The target is a DUF523 domain-containing protein from Methanothrix.

Target sequence: MEELDDKGDKEVTVVAHCLLNPCTRVRGLRPVEFRPAGPVVQLPCPEFLYLGAERWAVTRNQLDVPEFRRFCRSLITPFADLLEMLARRGARLQIVGVAGSPSCGVQTTSSGYAGGRVRECEHTHVCGRGVFMEELLAELERRGVAFRADEVGSRKEGTGGDS

Starting minibinder sequence: MRRLTEEEAREFVERIAEVVDRSERSGKPLAGDGKGADAAEVEAAATDLSERLPDERYRRKFRQLYLRLDPDDQGYLLDLARELSKAEEAAQ

Modelled complex:
């Protein structure tokens, strides 16, 4: 039996929910197209599950509370189990988040708005990581599970409020 | 601590929605220039109120409204939590 995996069969894309299911995104946000080439693990959408479909755009500072972090950890545990088992079987994990997302950003997130009347300049994209992604990546690191992480999406939103 | 019926949950969510709506229409918090409540107490009250809701659908609606409340209005949640506790004591 000499049939061995090639590199494509062993790479697993771990994708933020809304990149494959745009029905979970906040109304009015631009779609982000993403088409993974191989096997996929689709993460849950923490914002959709925590806040529901009729939510407004929120910021990282609003989600950075103990209750939301506990909620994220409960969603993450079965997926971290799955990813750990896949990694032990030789899978290479590539995690893909959403640029600017307060929950699923990897290198960028959103900040400013803290409740009350929404003002246009209060939602800005900043360097940082979404709360759900922080919890997920920290858990994988705690388990010694290797991964690469990146994000996709628009880079023009929230350019620092230059008006 | 007992859970609210569906009717009680609807009325509860509508009361919070009214506070959010009035604040958004005025463009400022209803509390005006008053101080906000202690953040830890507000979070504890929000947790208690959330646990009283009959299912996750109402919990999600509550959370949506909670995150839209101006920080200076979040003390209203403490008032609601006390109101529910008082009603429970009176019913026993």
């Amino acid at each position: 039996m000499e049939e061995l995996d090639d590199k494509g069969d062993k790479e697993v894309t771990v994708v933020a929910h809304c990149l494959l299911n745009p029905c979970t995104r906040v109304r009015g946000l631009r779609p982000v197209e993403f088409r993974p080439a191989g096997p996929v693990v689709q993460l849950p959408c923490p914002e959709f599950l925590y806040l529901g479909a009729e939510r407004w755009a929120v910021t990282r500072n609003q989600l950075d509370v103990p209750e939301f972090r506990r909620f994220c950890r409960s969603l993450i545990t079965p997926f971290a189990d799955l990813l750990e088992m896949l990694a032990r079987r030789g899978a290479r994990l590539q995690i893909v988040g959403v640029a600017g997302s307060p929950s699923c950003g990897v290198q960028t997130t959103s900040s400013g708005y803290a409740g009350g009347r929404v003002r246009e300049c209060e939602h800005t994209h900043v360097c940082g990581r979404g709360v759900f992604m922080e919890e997920l990546l920290a858990e994988l690191e705690r388990r010694g599970v290797a991964f690469r992480a990146d994000e996709v999406g628009s880079r023009k939103e929230g350019t620092g409020g230059d008006s | 601590m007992r859970r609210l019926t569906e009717e009680e949950a609807r009325e509860f969510v509508e009361r919070i929605a009214e506070v959010v709506d009035r604040s958004e229409r005025s463009g400022k918090p209803l509390a005006g220039d008053g101080k906000g409540a202690d953040a830890a107490e507000v979070e504890a009250a929000a947790t208690d109120l959330s646990e009283r809701l009959p299912d996750e659908r109402y919990r999600r609606k509550f959370r949506q409204l909670y995150l839209r409340l101006d920080p200076d209005d979040q003390g209203y949640l403490l008032d609601l939590a006390r109101e529910l506790s008082k009603a429970e004591e009176a019913a026993q």

All structures and effects on binding described here were computed, and none was measured.

The first mutant carried the binder swaps R63Q/D70N. R63, in helix 3, had rested against target Y50, hydrogen-bonded to its backbone and formed a salt bridge with target E67, while the loop residue D70 had touched target G116. The mutant was predicted to bind far more weakly than the starting design, which remained the reference. It could not be placed reliably on the target. Glutamine lacks arginine's charge and reach, a plausible cause, although the two swaps were not separated.

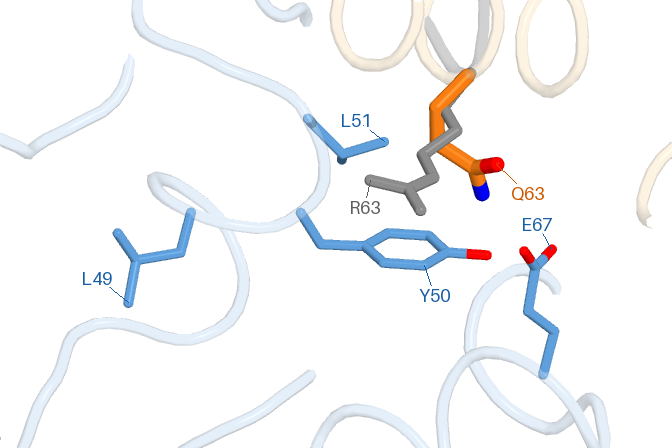
R63Q overlaid on the earlier pose near target L49, Y50, L51 and E67, with the old side chain gray, the new one orange and target residues blue. Dashes in these pictures mark polar contacts in a single prediction; the description keeps to bonds found in a majority of the models.

E43D shortened an acidic side chain in binder helix 2 that had lain against target P66 and hydrogen-bonded to the backbone of target E67. Predicted affinity rose sharply, and this mutant became the reference. D43 kept the proline contact and traded the hydrogen bond for a salt bridge with target R70, suggesting that the shorter chain positioned its charge better. Elsewhere, binder Y66 gained contact with target V65, and binder R68 left target W56.

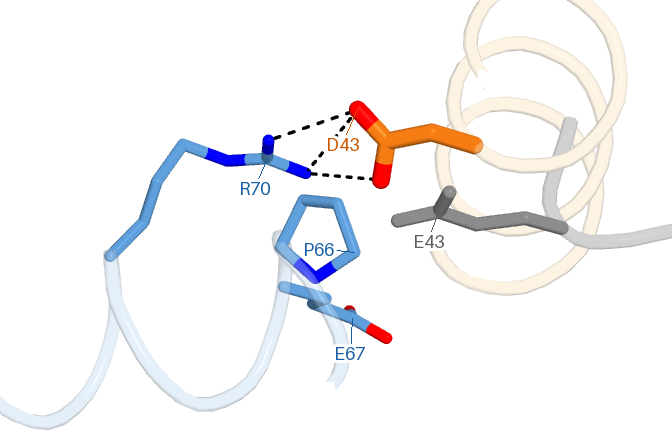
E43D with target P66, E67 and R70.

In E24R/A31I/L67R, the helix 1 residue E24 had touched target G116, and loop residue A31 had no lasting contact. L67, in helix 3, had nestled among target L51, Q62 and V65, with its backbone hydrogen-bonded to that glutamine. The calculation strongly disfavored the mutant and gave it no dependable binding mode. Putting a charge in the leucine's largely nonpolar surroundings may have been costly, though the other swaps could have contributed.

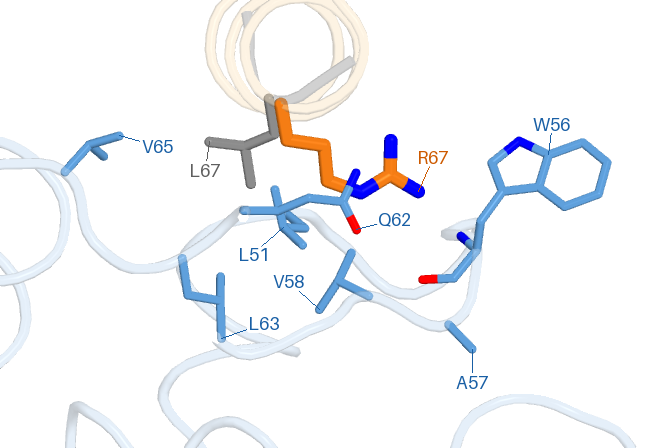
L67R overlaid on the reference pose near target L51, V58, Q62 and V65.

S23G/K28E/L69H changed three binder residues that only grazed one target loop: S23 at target G116, K28 at target R117, and L69 along target A114 to G116. Predicted binding was much weaker, with no well-defined complex. Such light contacts did not explain the loss. Glycine in helix 1 or histidine in place of leucine might have unsettled the binder's own fold.

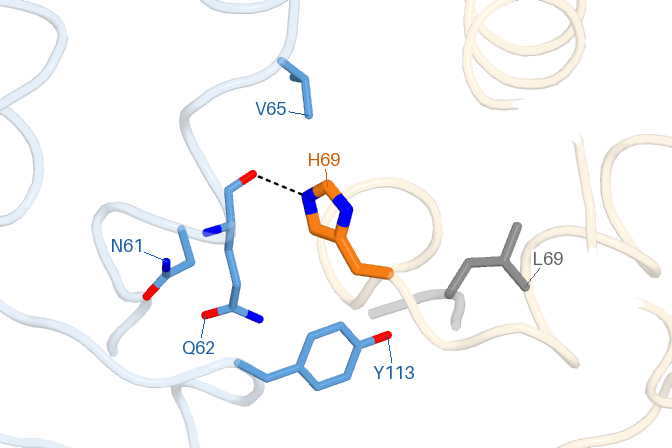
L69H with target N61, Q62, V65 and Y113.

K28T/L67M replaced the binder lysine that brushed target R117 and the leucine seated against target L51, Q62 and V65. The pair was far inferior by the score, and its position on the target was uncertain. Methionine is hydrophobic but unbranched and more flexible than leucine, so shape may have mattered, although K28T could not be excluded as the cause.

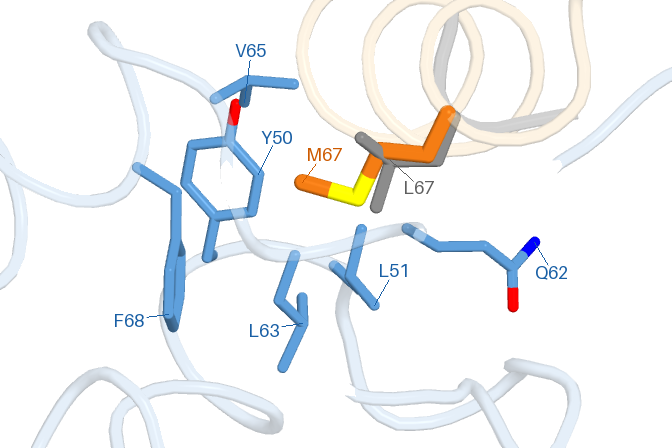
L67M overlaid on the reference pose near target L51, Q62, L63 and V65.

E24R was then made alone, reversing the charge of the binder residue beside target G116. Predicted affinity fell. R24 kept that contact and added a backbone-to-backbone hydrogen bond, and binder R68 returned to target W56. Those gains did not explain the decline, but a positive charge may have been unwelcome near target R117 and R119. The loss was milder than with E24R/A31I/L67R, suggesting that the other swaps there had added to the damage.

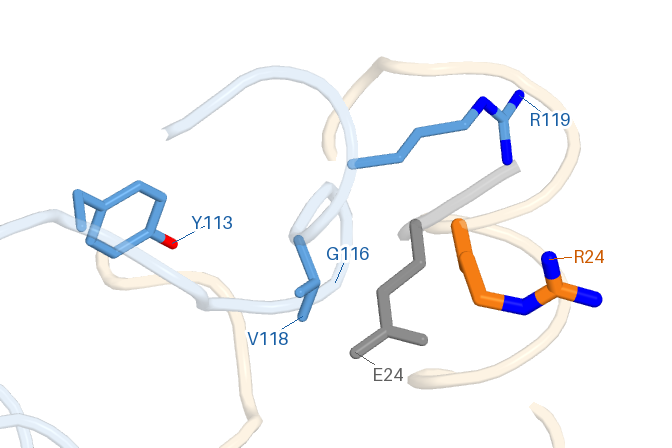
E24R with target Y113, G116, V118 and R119.

Q64I/Y66T altered two residues of binder helix 3. Q64 had hydrogen-bonded to the backbones of target L51 and E54 while lying against target L51 and R55, and Y66 had covered target V65. The mutant was predicted to bind much more weakly, and no trustworthy arrangement emerged. Isoleucine cannot make glutamine's side-chain hydrogen bonds, and both new residues branch at the beta carbon, which helices tolerate poorly. Either effect could have contributed.

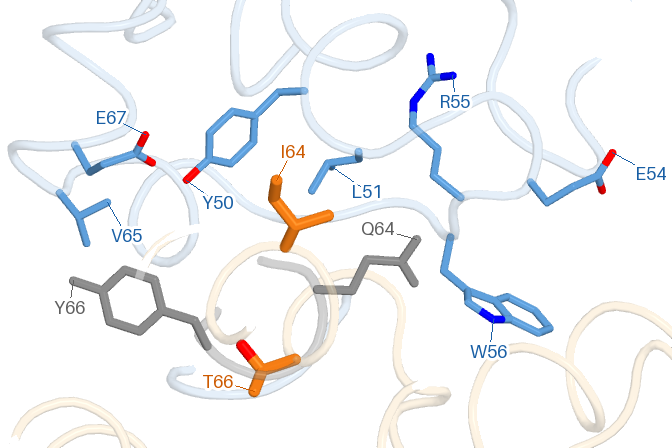
Q64I/Y66T with target L51, E54, R55 and V65.

S23H/T47Y enlarged binder S23, which skimmed target G116, and T47 in helix 2, which hydrogen-bonded to target R70. Predicted affinity dropped steeply, and the docking became unreliable. A tyrosine ring may have crowded the arginine that also paired with binder D43, though the histidine's share was unknown.

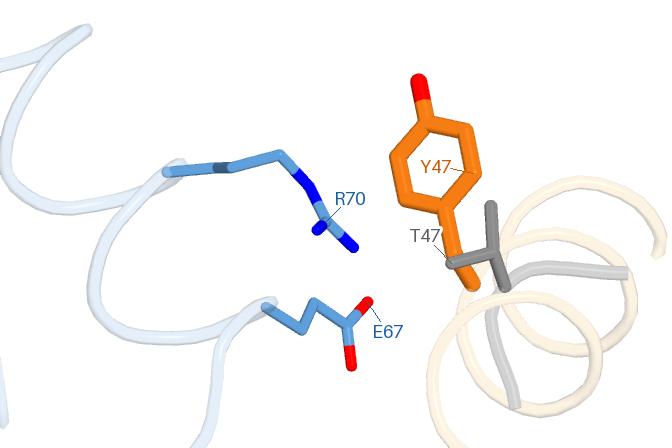
T47Y overlaid on the reference pose near target E67 and R70.

L67F/D72Y introduced aromatic rings at the binder leucine facing target L51, Q62 and V65 and at a loop aspartate with no persistent contact. This mutant was heavily disfavored by the calculation and lacked a credible bound structure. Either a poor fit at position 67 or a disturbed binder loop could have been responsible.

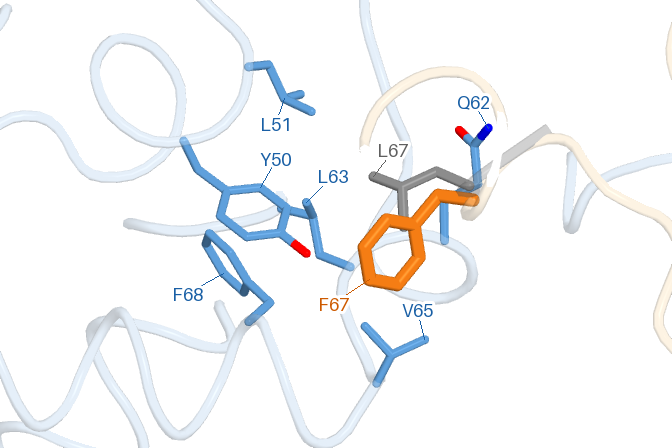
L67F overlaid on the reference pose near target Y50, L51, Q62 and V65.

Y66R/D70G exchanged the binder tyrosine on target V65 and the aspartate against target G116. Predicted binding was stronger, and both swaps entered the reference. R66 formed a salt bridge with target E67, as binder R63 again did, while G70 only skirted target A114 to G116 and binder R60 lost contact with target G52. Better charge pairing was a likely reason, but glycine may also have eased the fit between the loops.

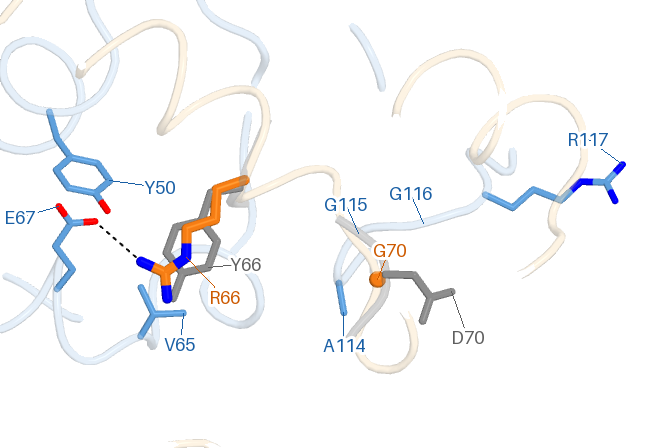
Y66R/D70G with target Y50, V65, E67 and A114 to R117.

P71W replaced a binder loop proline that lightly touched target A114. The mutant proved far inferior by the score. The tryptophan merely brushed target V65. Binder R68 moved onto target W56 and lost its backbone hydrogen bond with target G116, and binder Q64 parted from target R55. Proline's rigidity had probably helped to hold the end of helix 3 in place.

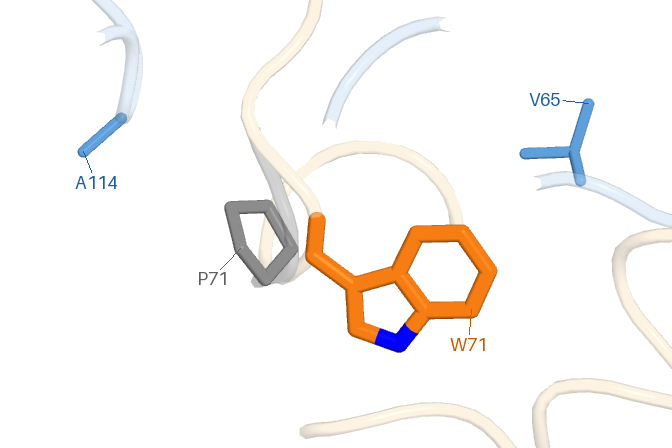
P71W with target V65 and A114.

S26E/G27Q/G70S enlarged three small binder residues, the first two in glancing contact with target R117 and the last with target A114 to G116. Predicted affinity declined. None of the new residues held a contact. Although binder E24 gained a contact with target G116, binder R68 lost its backbone bond there and binder Q64 left target R55. The glycines may have allowed a close approach that larger residues hindered.

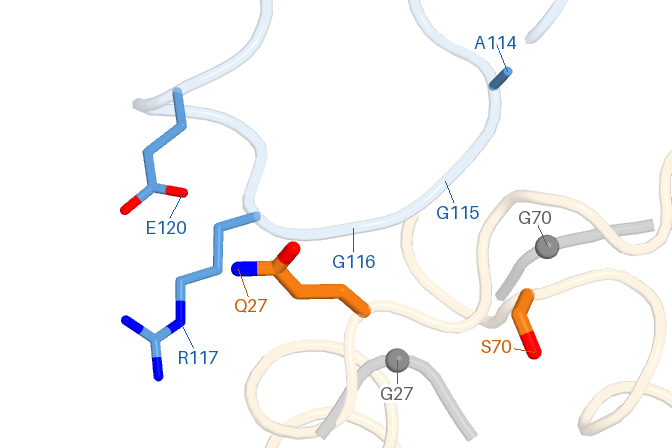
G70S and G27Q with target A114 to R117 and E120.

R63L removed the binder arginine that lay on target Y50, bonded to its backbone and paired with target E67. Predicted binding weakened drastically, leaving no reliable pose. As a lone swap, it showed that this position mattered. Leucine offers nonpolar surface but neither a side-chain hydrogen bond nor a charge, and the earlier result with glutamine was also consistent with a need for arginine.

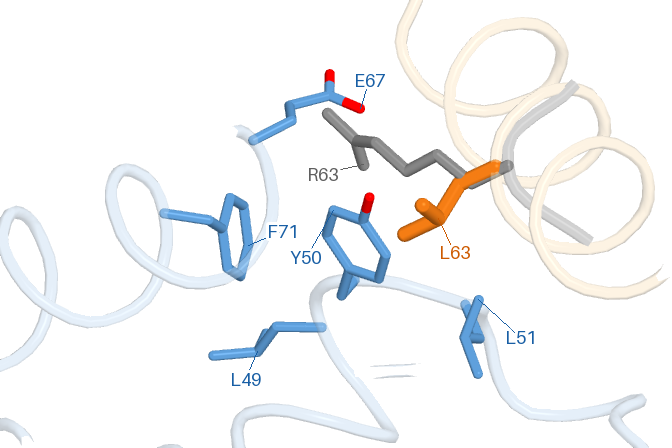
R63L overlaid on the reference pose near target Y50, L51, E67 and F71.

D43S/L67F changed the binder aspartate that met target P66 and R70, along with the leucine against target L51 and Q62. The mutant was predicted to bind more weakly. F67 kept the leucine's contacts and reached target Y50 and L63, so the site could hold a ring. Binder E24 and S50 also gained contacts. However, S43 lost the salt bridge, and binder T47, Q64 and R66 lost polar links to target R70, E54 and E67, respectively. These losses probably outweighed the added packing.

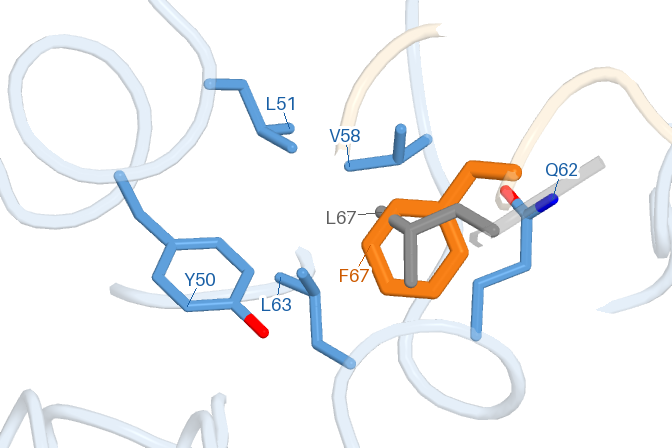
L67F with target Y50, L51, V58, Q62 and L63.

L67T/G70Q revisited the binder leucine beside target L51 and Q62 and the glycine bordering target A114 to G116. The calculation disfavored it. T67 retained the backbone bond to target Q62 but touched target V58 in place of L51, and Q70 made only faint contact. Binder T47 also lost its bond to target R70. Threonine may have been too small and polar for the site, though the loss of glycine could also have counted.

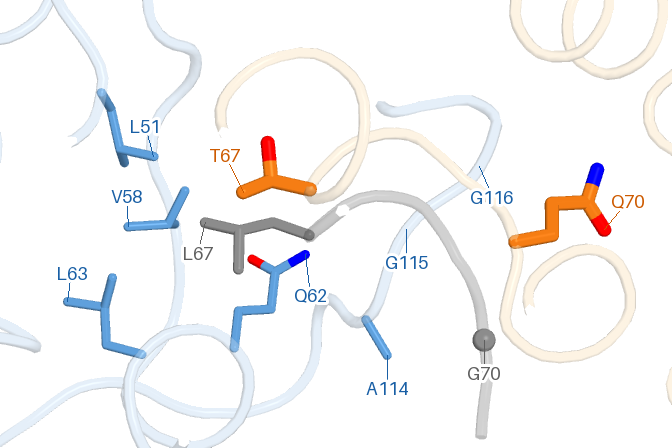
L67T/G70Q with target L51, V58, Q62 and A114 to G116.

A46V/K86E changed residues in binder helices 2 and 4, neither in regular contact with the target. The mutant was superior by the score and became the reference. V46 reached target E67, whereas E86 stayed clear of the interface, and binder Q64 lost contact with target R55. Valine plausibly filled space beside the glutamate, although an indirect effect of the charge reversal remained possible.

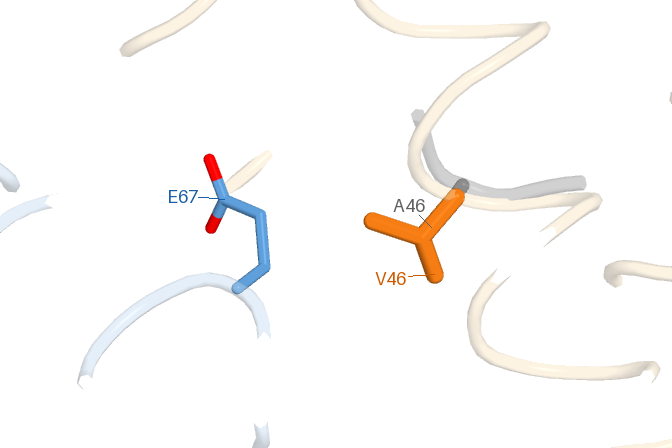
A46V with target E67.

S50L/D55T/L69I swapped binder S50 in helix 2 and loop residue D55, both without stable contacts, and L69, which grazed target A114 to G116. The mutant was predicted to bind more tightly, and all three swaps were kept. L50 settled against target E67, T55 made no contact, and I69 behaved much like the leucine. Binder R66 gave up its polar links to target Y50 and E67 to lie on target V65, and binder R60 lost its bond to the backbone of target L49. Binder D73 gained a salt bridge with target R117. That pairing and the new packing may have driven the gain, but no swap was isolated.

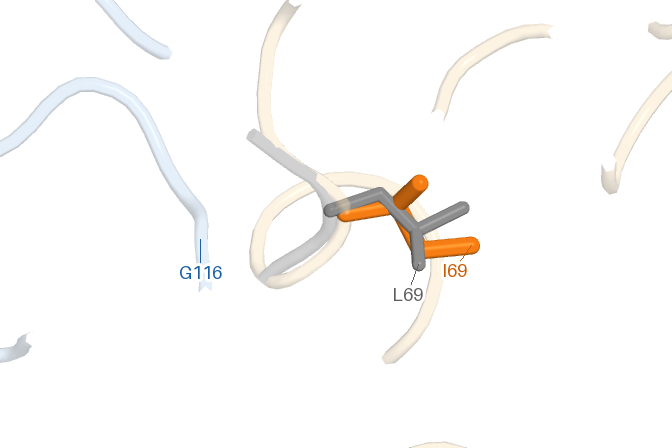
L69I with target G116.

This mutant was the best overall, with predicted binding far stronger than at the start and a confidently modelled interface. It carried E43D/A46V/S50L/D55T/Y66R/L69I/D70G/K86E.

Final sequence: MRRLTEEEAREFVERIAEVVDRSERSGKPLAGDGKGADAAEVDAAVTDLLERLPTERYRRKFRQLRLRIGPDDQGYLLDLARELSEAEEAAQ

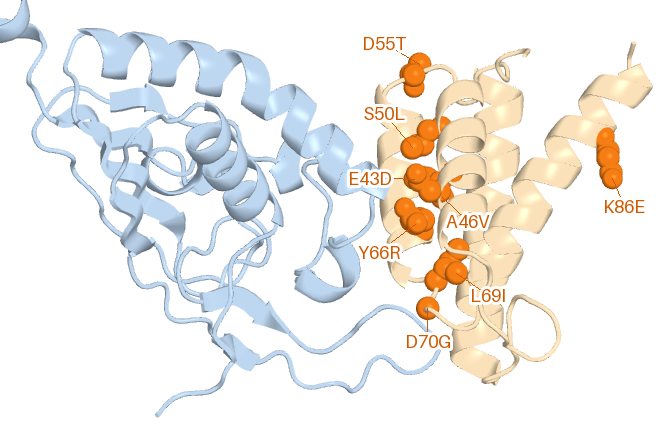
The final complex, with the target pale blue, the binder pale orange and side chains that differ from the start as orange spheres.

Taken together, the predictions favored a binder that met target Y50, L51 and the stretch from Q62 to F71 with two helices. In binder helix 3, R63 supplied a long cationic side chain for target Y50 and E67, Q64 an amide for the target backbone, and L67 a branched hydrophobe for target L51, with R60 and R66 adding packing. In binder helix 2, the short acid D43 and the small hydroxyl-bearing T47 suited target R70, while nonpolar V46 and L50 flanked target E67. Along the target loop from A114 to R119, the favored design offered backbone hydrogen bonds from binder G27 and R68, and the acids E24 and D73 for the target's arginines.

The clearest things to avoid, each disfavored as a single swap, were leucine at binder position 63, arginine at 24 and tryptophan in place of P71. Replacing binder Q64 or L67, adding bulk at 47, or giving up the glycines at 27 and 70 was also disfavored, but only in combination with other swaps, so those warnings were less certain.